Biochemist: The target is an ArnR1-like winged helix-turn-helix domain-containing protein from Nitrososphaerota, possibly just one domain of it, and the binder is an 86-residue minibinder.

Target sequence: MRTRDKYDIFSDILKAAGRRNVGSTIAEVTKEASLNPEQAKELIIDMLEIGLLEFNKEKTLKTTTKGWQFVRIYENLSEFIPISSKIDHMSVGAI

Starting design: MTEREREIVDRSLDLAMLYIDHKDPIPKLSSEELERLFEEAERLKSELKKLGLMDEVREIVKELKDDGVEKYYEYKRRRGLGGESQ

In silico complex, binder last:
Amino acid sequence: MRTRDKYDIFSDILKAAGRRNVGSTIAEVTKEASLNPEQAKELIIDMLEIGLLEFNKEKTLKTTTKGWQFVRIYENLSEFIPISSKIDHMSVGAI
Amino acid sequence: MTEREREIVDRSLDLAMLYIDHKDPIPKLSSEELERLFEEAERLKSELKKLGLMDEVREIVKELKDDGVEKYYEYKRRRGLGGESQ
Repeated sequence: MRTRDKYDIFSDILKAAGRRNVGSTIAEVTKEASLNPEQAKELIIDMLEIGLLEFNKEKTLKTTTKGWQFVRIYENLSEFIPISSKIDHMSVGAI
Repeated sequence: MTEREREIVDRSLDLAMLYIDHKDPIPKLSSEELERLFEEAERLKSELKKLGLMDEVREIVKELKDDGVEKYYEYKRRRGLGGESQ
């Protein structure tokens, strides 16, 4: 199982929601972001509250302009950050 | 490492810690704040690539990510860089 931090998961949700021109169902986003249903529900509610996602009139999820701005920043910052660490055993080195 | 190089690295670490610190409000920033953050991230990335320091920054971030945000702030304080943030 891949361990993602919260921002990795936000980005995956935003990309999944924005993949379809007409919006995406919660079930589609949950599957495409590789989440369990309870995890997806909690995160989607948070993301709706802070304006990264919105519901359209068809009860599908769409990624807002702010949501796409977050994806841009996440992808830029990910170049500084090791993204796909499944096991993180590194100790503090000399800094 | 020159003072300019150290400054670029330290600012890059500050940006990385905004991402790593789950208490930090990146998703809650305004669109204008997000745009400014993106522009700074792009600038720092360009500078790091010109200086050949991308890998050094990534290794430091990897170590700090393992030990948590609290260790990073302690590190900054000991270096005398932990004054008031901008």

How does the design sit?

Structural biologist: Three helices and a loop meet a largely helical target surface. The binder's Y19, in helix 1, lies against the target's Y7, Y74, L77 and I81. In the following loop, I26 and P27 cover the target's Y7 and F70. Helix 2 runs along target residues K66 to F80, and helix 3 reaches E79 to P82. All the structures and outcomes here come from a prediction model, and real binding may differ.

Biochemist: The first step is D67→A, in the binder's helix 3. What happens?

Structural biologist: The score is essentially unchanged. Neither aspartate nor alanine holds a steady contact with the target, so this charge seems dispensable. The starting design remains the current lead.

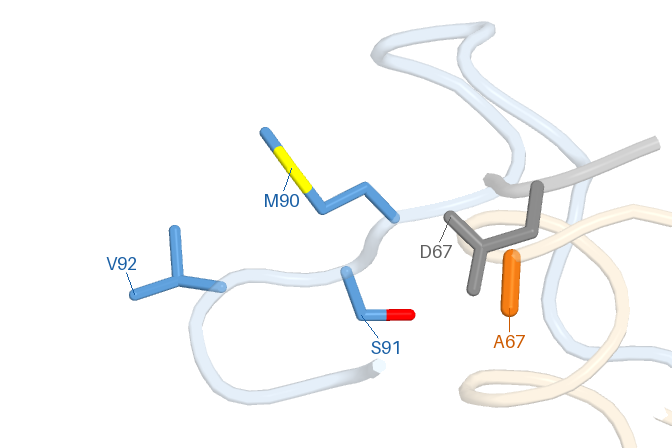
D67→A near target M90, S91 and V92, with the old side chain gray, the new one orange and target residues blue. Here and below, any dashes link polar atoms that lie close in one sampled model; the discussion ignores those that don't recur across predictions.

Biochemist: What about L29→D in the loop, with K45→Y in helix 2?

Structural biologist: That pair is far inferior by the score. L29 had a backbone hydrogen bond to the target's K66, while K45 lay against E79 and F80 and formed a salt bridge with E79. Tyrosine cannot supply that charge, but the model no longer places the binder reliably, and I can't blame either mutation alone.

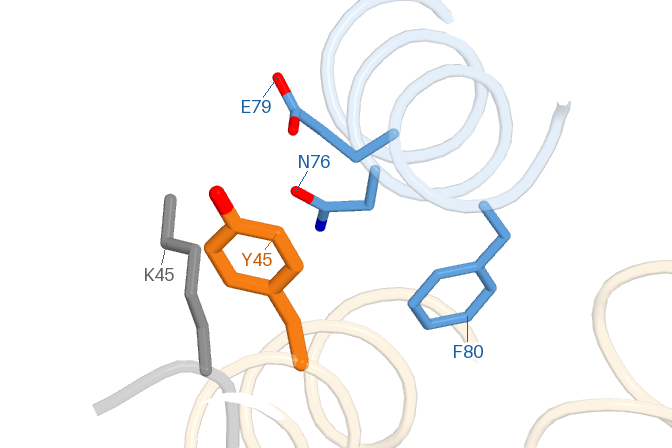
K45→Y with target N76, E79 and F80.

Biochemist: And I26→T, in the loop?

Structural biologist: It is predicted to diminish binding. Isoleucine rested on the target's aromatic Y7 and F70; with threonine, the binder's placement is uncertain. A smaller, polar side chain probably covers those rings poorly.

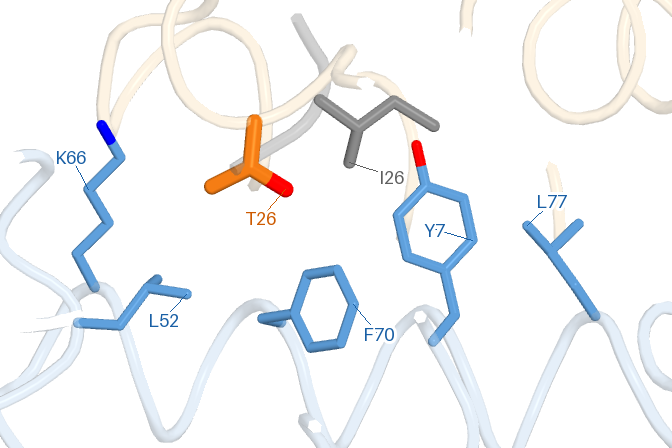
I26→T with target Y7, F70 and L77.

Biochemist: How do L34→E and L48→W, both in helix 2, fare?

Structural biologist: Together they are predicted to diminish binding sharply. L34 sat against the target's K66, Q69 and I73, and L48 against F80. No dependable arrangement emerges afterward. The new charge, the added bulk or both could be responsible.

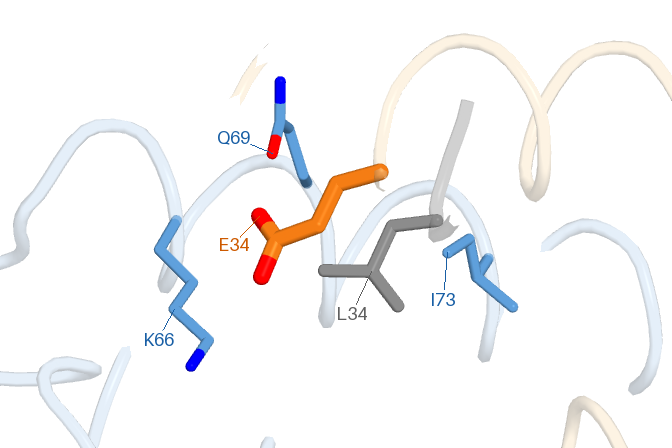
L34→E with target K66, Q69 and I73.

Biochemist: Suppose F38→A in helix 2 comes with R58→Y in helix 3.

Structural biologist: The result is about level with the current lead. Alanine keeps phenylalanine's contacts with the target's R72 and I73 but loses N76. Tyrosine gives up arginine's hydrogen bond to the E79 backbone and lies along F80, I81 and P82. The binder's E42 also gains a salt bridge with R72, so gains may offset losses.

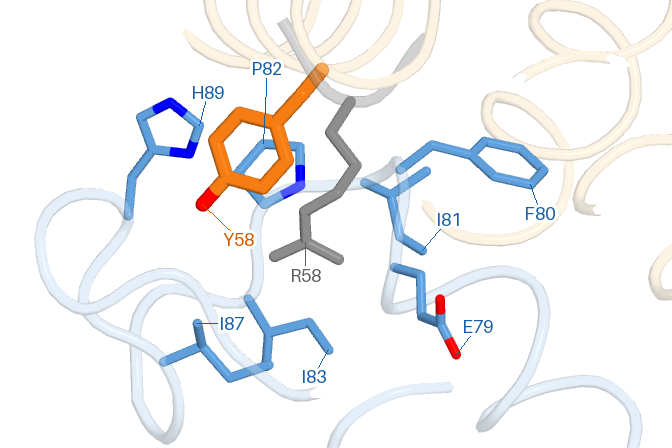
R58→Y with target E79, F80, I81 and P82.

Biochemist: And R58→Y with L18→M, in helix 1?

Structural biologist: Again, the score hardly moves. L18 only grazed the target's Y7, and methionine makes no lasting contact. Y58 once more trades E79 for I81 and P82 while keeping F80. Both pairings suggest that position 58 tolerates an aromatic ring.

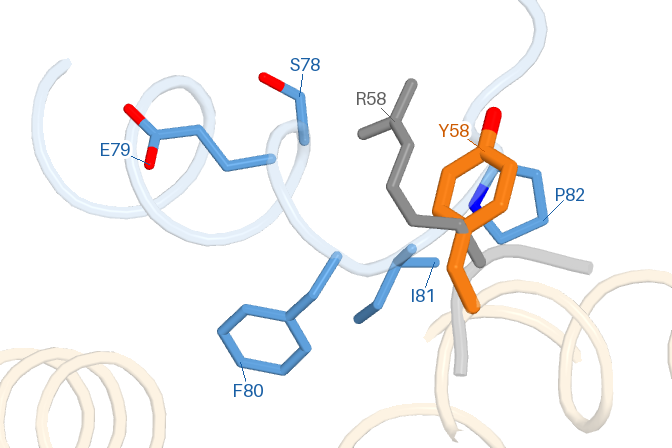
R58→Y beside target E79, F80, I81 and P82.

Biochemist: What does E63→D do in helix 3?

Structural biologist: Predicted binding stays much the same. The mutation shortens an acidic side chain that has no steady target contact in either form. A salt bridge appears between the binder's K65 and the target's D5, without evident benefit.

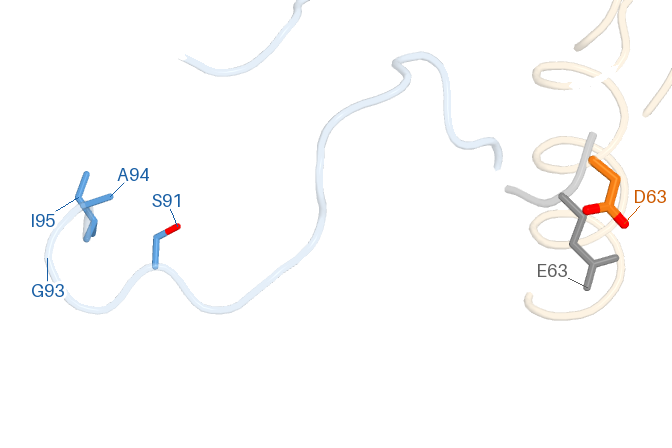
E63→D near target S91, G93, A94 and I95.

Biochemist: And S31→N, at the start of helix 2?

Structural biologist: Asparagine is inferior by the score. Serine hydrogen-bonded to the target's Q69 through both backbone and side chain, and the variant has no reliable docking position. Asparagine can form hydrogen bonds too, but its longer reach may not suit this spacing.

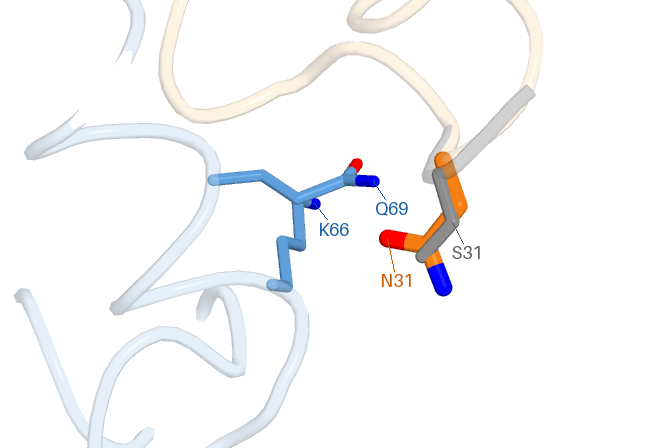
S31→N with target K66 and Q69.

Biochemist: How about D66→S, in helix 3?

Structural biologist: It makes no appreciable difference to the score. Neither residue engages the target steadily. The binder's Y19 loses a hydrogen bond to the target's D8, and its H22 loses contact with D5, at no apparent cost.

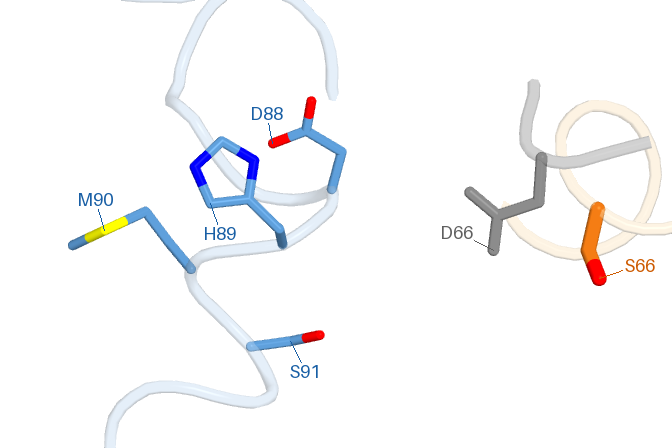
D66→S near target D88, H89, M90 and S91.

Biochemist: And D67→G next door?

Structural biologist: The score is about the same. Glycine, like aspartate and alanine, has no persistent target contact here, so this side chain appears to matter little. The current lead is still the starting design.

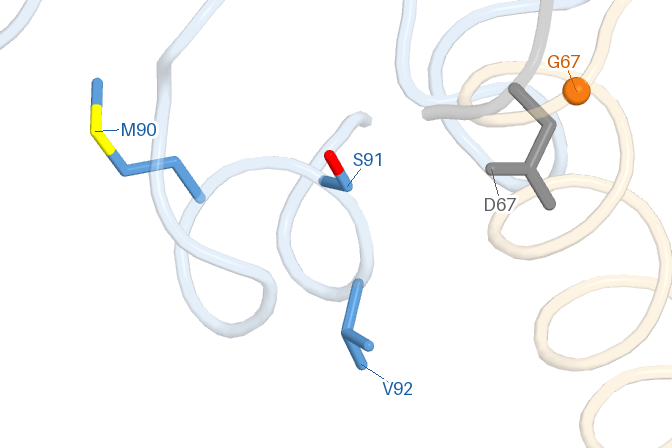
D67→G near target M90, S91 and V92.

Biochemist: What comes of H22→E, in the loop after helix 1?

Structural biologist: It is predicted to boost binding, and it becomes the current lead. Histidine touched the target's D5 and K6, whereas glutamate has no steady partner. The binder's D24 now meets K6, and Y19 reaches S78, though L34 loses I73. The loop may settle differently, but the contacts don't clearly explain the gain.

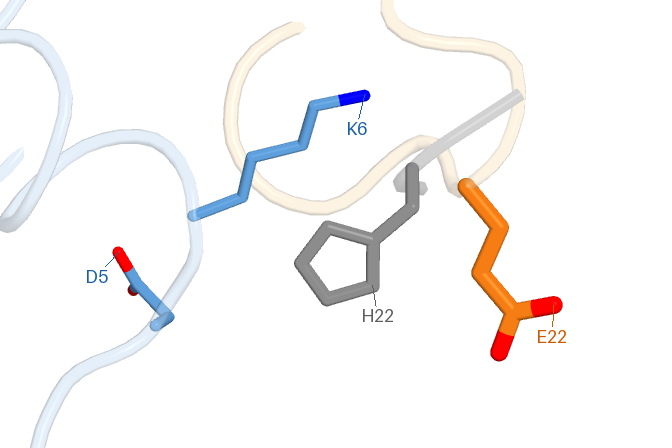
H22→E with target D5 and K6.

Biochemist: On that background, what about Y19→R in helix 1?

Structural biologist: Arginine is far superior by the score and is carried forward. In the current lead, tyrosine hydrogen-bonded to the target's D5 and lay against Y7, Y74, L77, S78 and I81. Arginine keeps the nonpolar contacts, forms salt bridges with D5 and D8, and hydrogen-bonds to S78. It seems to suit both sides of this site: a long stem for the hydrophobic residues and a positive tip for the acids.

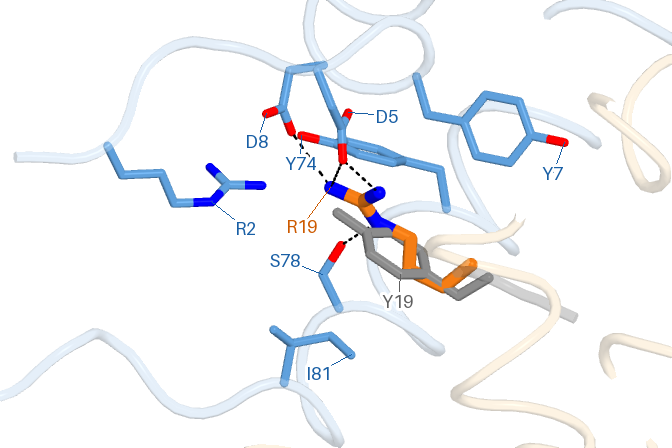
Y19→R with target D5, Y7, D8, Y74, S78 and I81.

Biochemist: And F38→Y with A41→F, both in helix 2?

Structural biologist: The combination is predicted to diminish binding, so it is dropped. Y38 keeps the target's R72 and I73 but loses N76. F41 presses against N76, L77 and F80, which alanine only brushed. Meanwhile, the binder's L15, A16 and R19 lose L77, F80 and Y74, respectively. Added bulk may displace helix 1, although neither mutation is isolated.

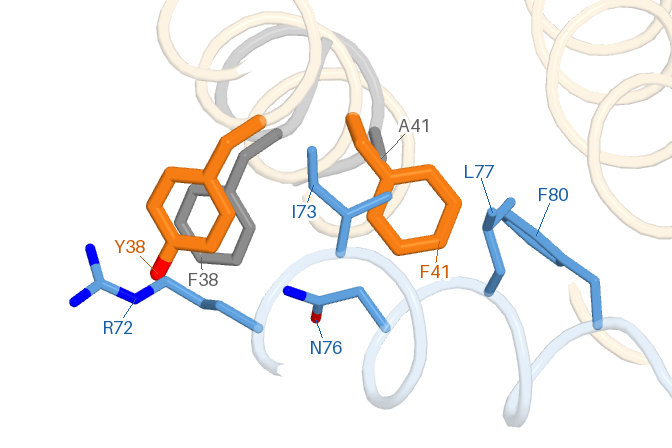
F38→Y and A41→F with target R72, I73, N76, L77 and F80.

Biochemist: What does L34→W do in helix 2?

Structural biologist: By the score, it is far inferior. Tryptophan keeps leucine's contacts with the target's K66 and Q69 and adds L52 and F70. However, the backbone hydrogen bonds from the binder's L29 to K66 and S31 to Q69 disappear, as does the bond from E35 to Q69. The large ring probably pries this region apart.

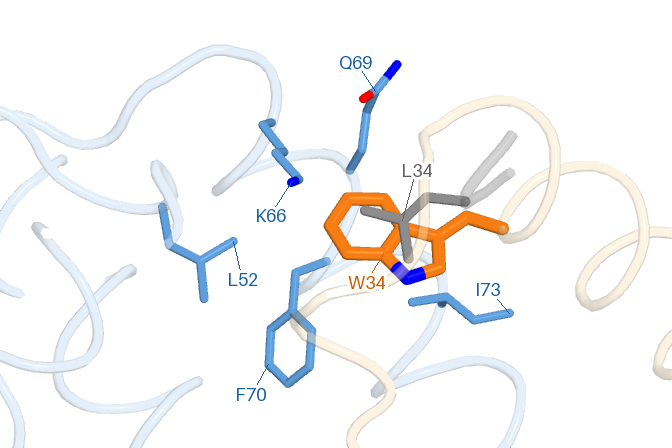
L34→W with target L52, K66, Q69, F70 and I73.

Biochemist: And L34→K?

Structural biologist: A large drop in binding is predicted. Leucine's fit against the target's K66 and Q69 gives way to an uncertain placement of the binder. Lysine may be repelled by K66. Taken with tryptophan and the pair containing glutamate, this suggests the site prefers a medium-sized, uncharged side chain.

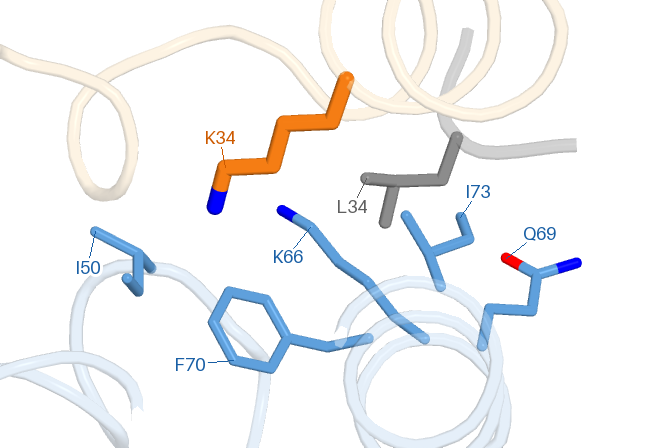
L34→K with target K66, Q69, F70 and I73.

Biochemist: What about R19→H, in helix 1?

Structural biologist: Histidine is far inferior by the score. It retains only the target's Y7 and I81, losing the salt bridges to D5 and D8, the hydrogen bond to S78, and contact with Y74 and L77. Being shorter and mostly neutral, it likely offers neither arginine's charge nor the reach of arginine or tyrosine.

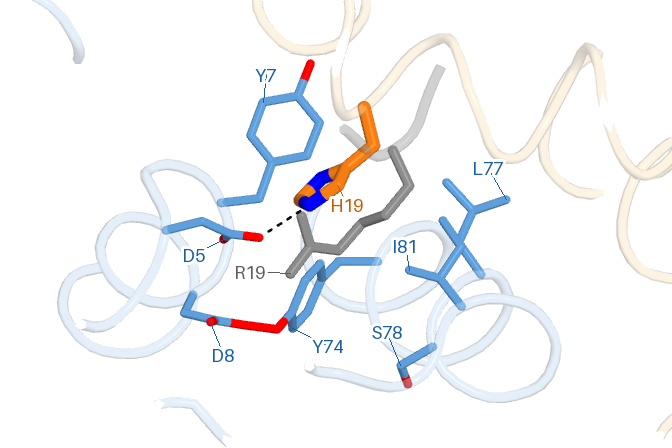
R19→H with target D5, Y7, D8, Y74, L77, S78 and I81.

Biochemist: And its neighbor, L18→P?

Structural biologist: That is predicted to diminish binding greatly. Leucine only skimmed the target's Y7, and proline has no steady contact, but the binder's R19 loses L77 and S78, and D24 loses K6. Methionine was tolerated here in a pair, so the likely problem is proline distorting the helix that positions R19.

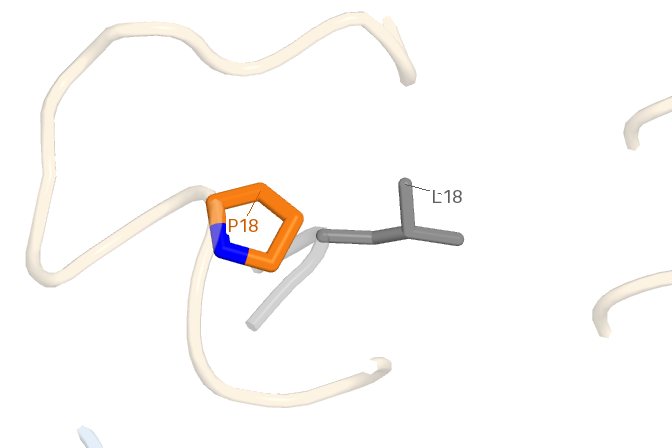
L18→P, with no target residue close enough to be drawn.

Biochemist: How does I26→L fare with E84→G, in the loop at the binder's C-terminus?

Structural biologist: The pair is superior by the score and becomes the current lead. Leucine keeps isoleucine's backbone hydrogen bond to the target's Y7 and its contacts with Y7 and F70, while also reaching I73 and L77. Position 84 has no steady contact before or after. Fuller hydrophobic coverage is a plausible explanation, but the two mutations are not separated.

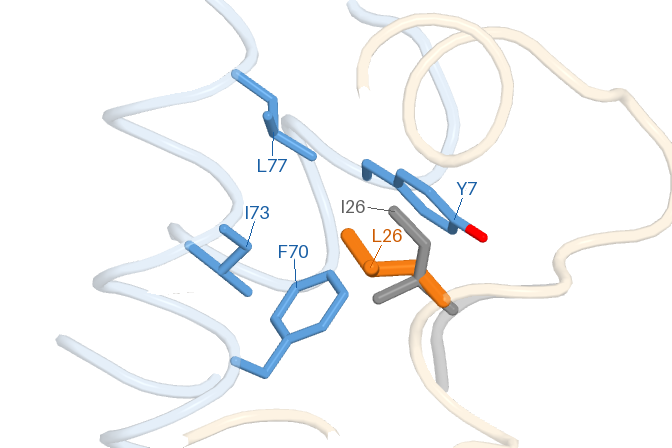
I26→L with target Y7, F70, I73 and L77.

Biochemist: Which design comes out best overall?

Structural biologist: That one, carrying Y19→R, H22→E, I26→L and E84→G. It is far superior to the start by the score, and its interface is predicted with confidence.

Final design: MTEREREIVDRSLDLAMLRIDEKDPLPKLSSEELERLFEEAERLKSELKKLGLMDEVREIVKELKDDGVEKYYEYKRRRGLGGGSQ

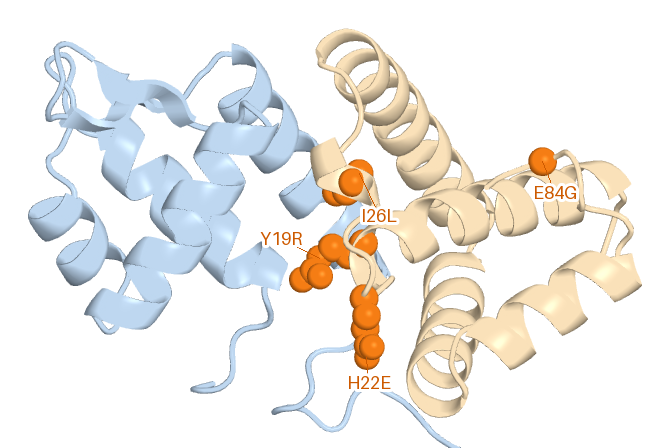
The whole final complex, with the target pale blue, the binder pale orange and side chains that differ from the start as orange spheres.

Biochemist: So what does this target want from a binder?

Structural biologist: The predictions favor a long, positive side chain at binder position 19, crossing the target's Y7, Y74, L77 and I81 to pair with D5 and D8. They favor a hydrophobic residue at 26, beside P27, covering the target's Y7 and F70, along with a small hydrogen-bonding serine at 31 for Q69 and leucine at 34 against K66 and Q69. Glutamate is preferred to histidine at 22, for unclear reasons.

In the final model, the binder's K45 and K49 also pair with the target's E79, while L48, M54 and V57 surround F80, though their individual contributions are untested. Binder positions 63, 66 and 67 tolerate the changes tried.

The predictions argue against histidine at 19, threonine at 26, asparagine at 31, charge or bulk at 34, enlarging 38 and 41 together, and proline at 18. Extra contacts appear to help only when the existing anchors stay in place.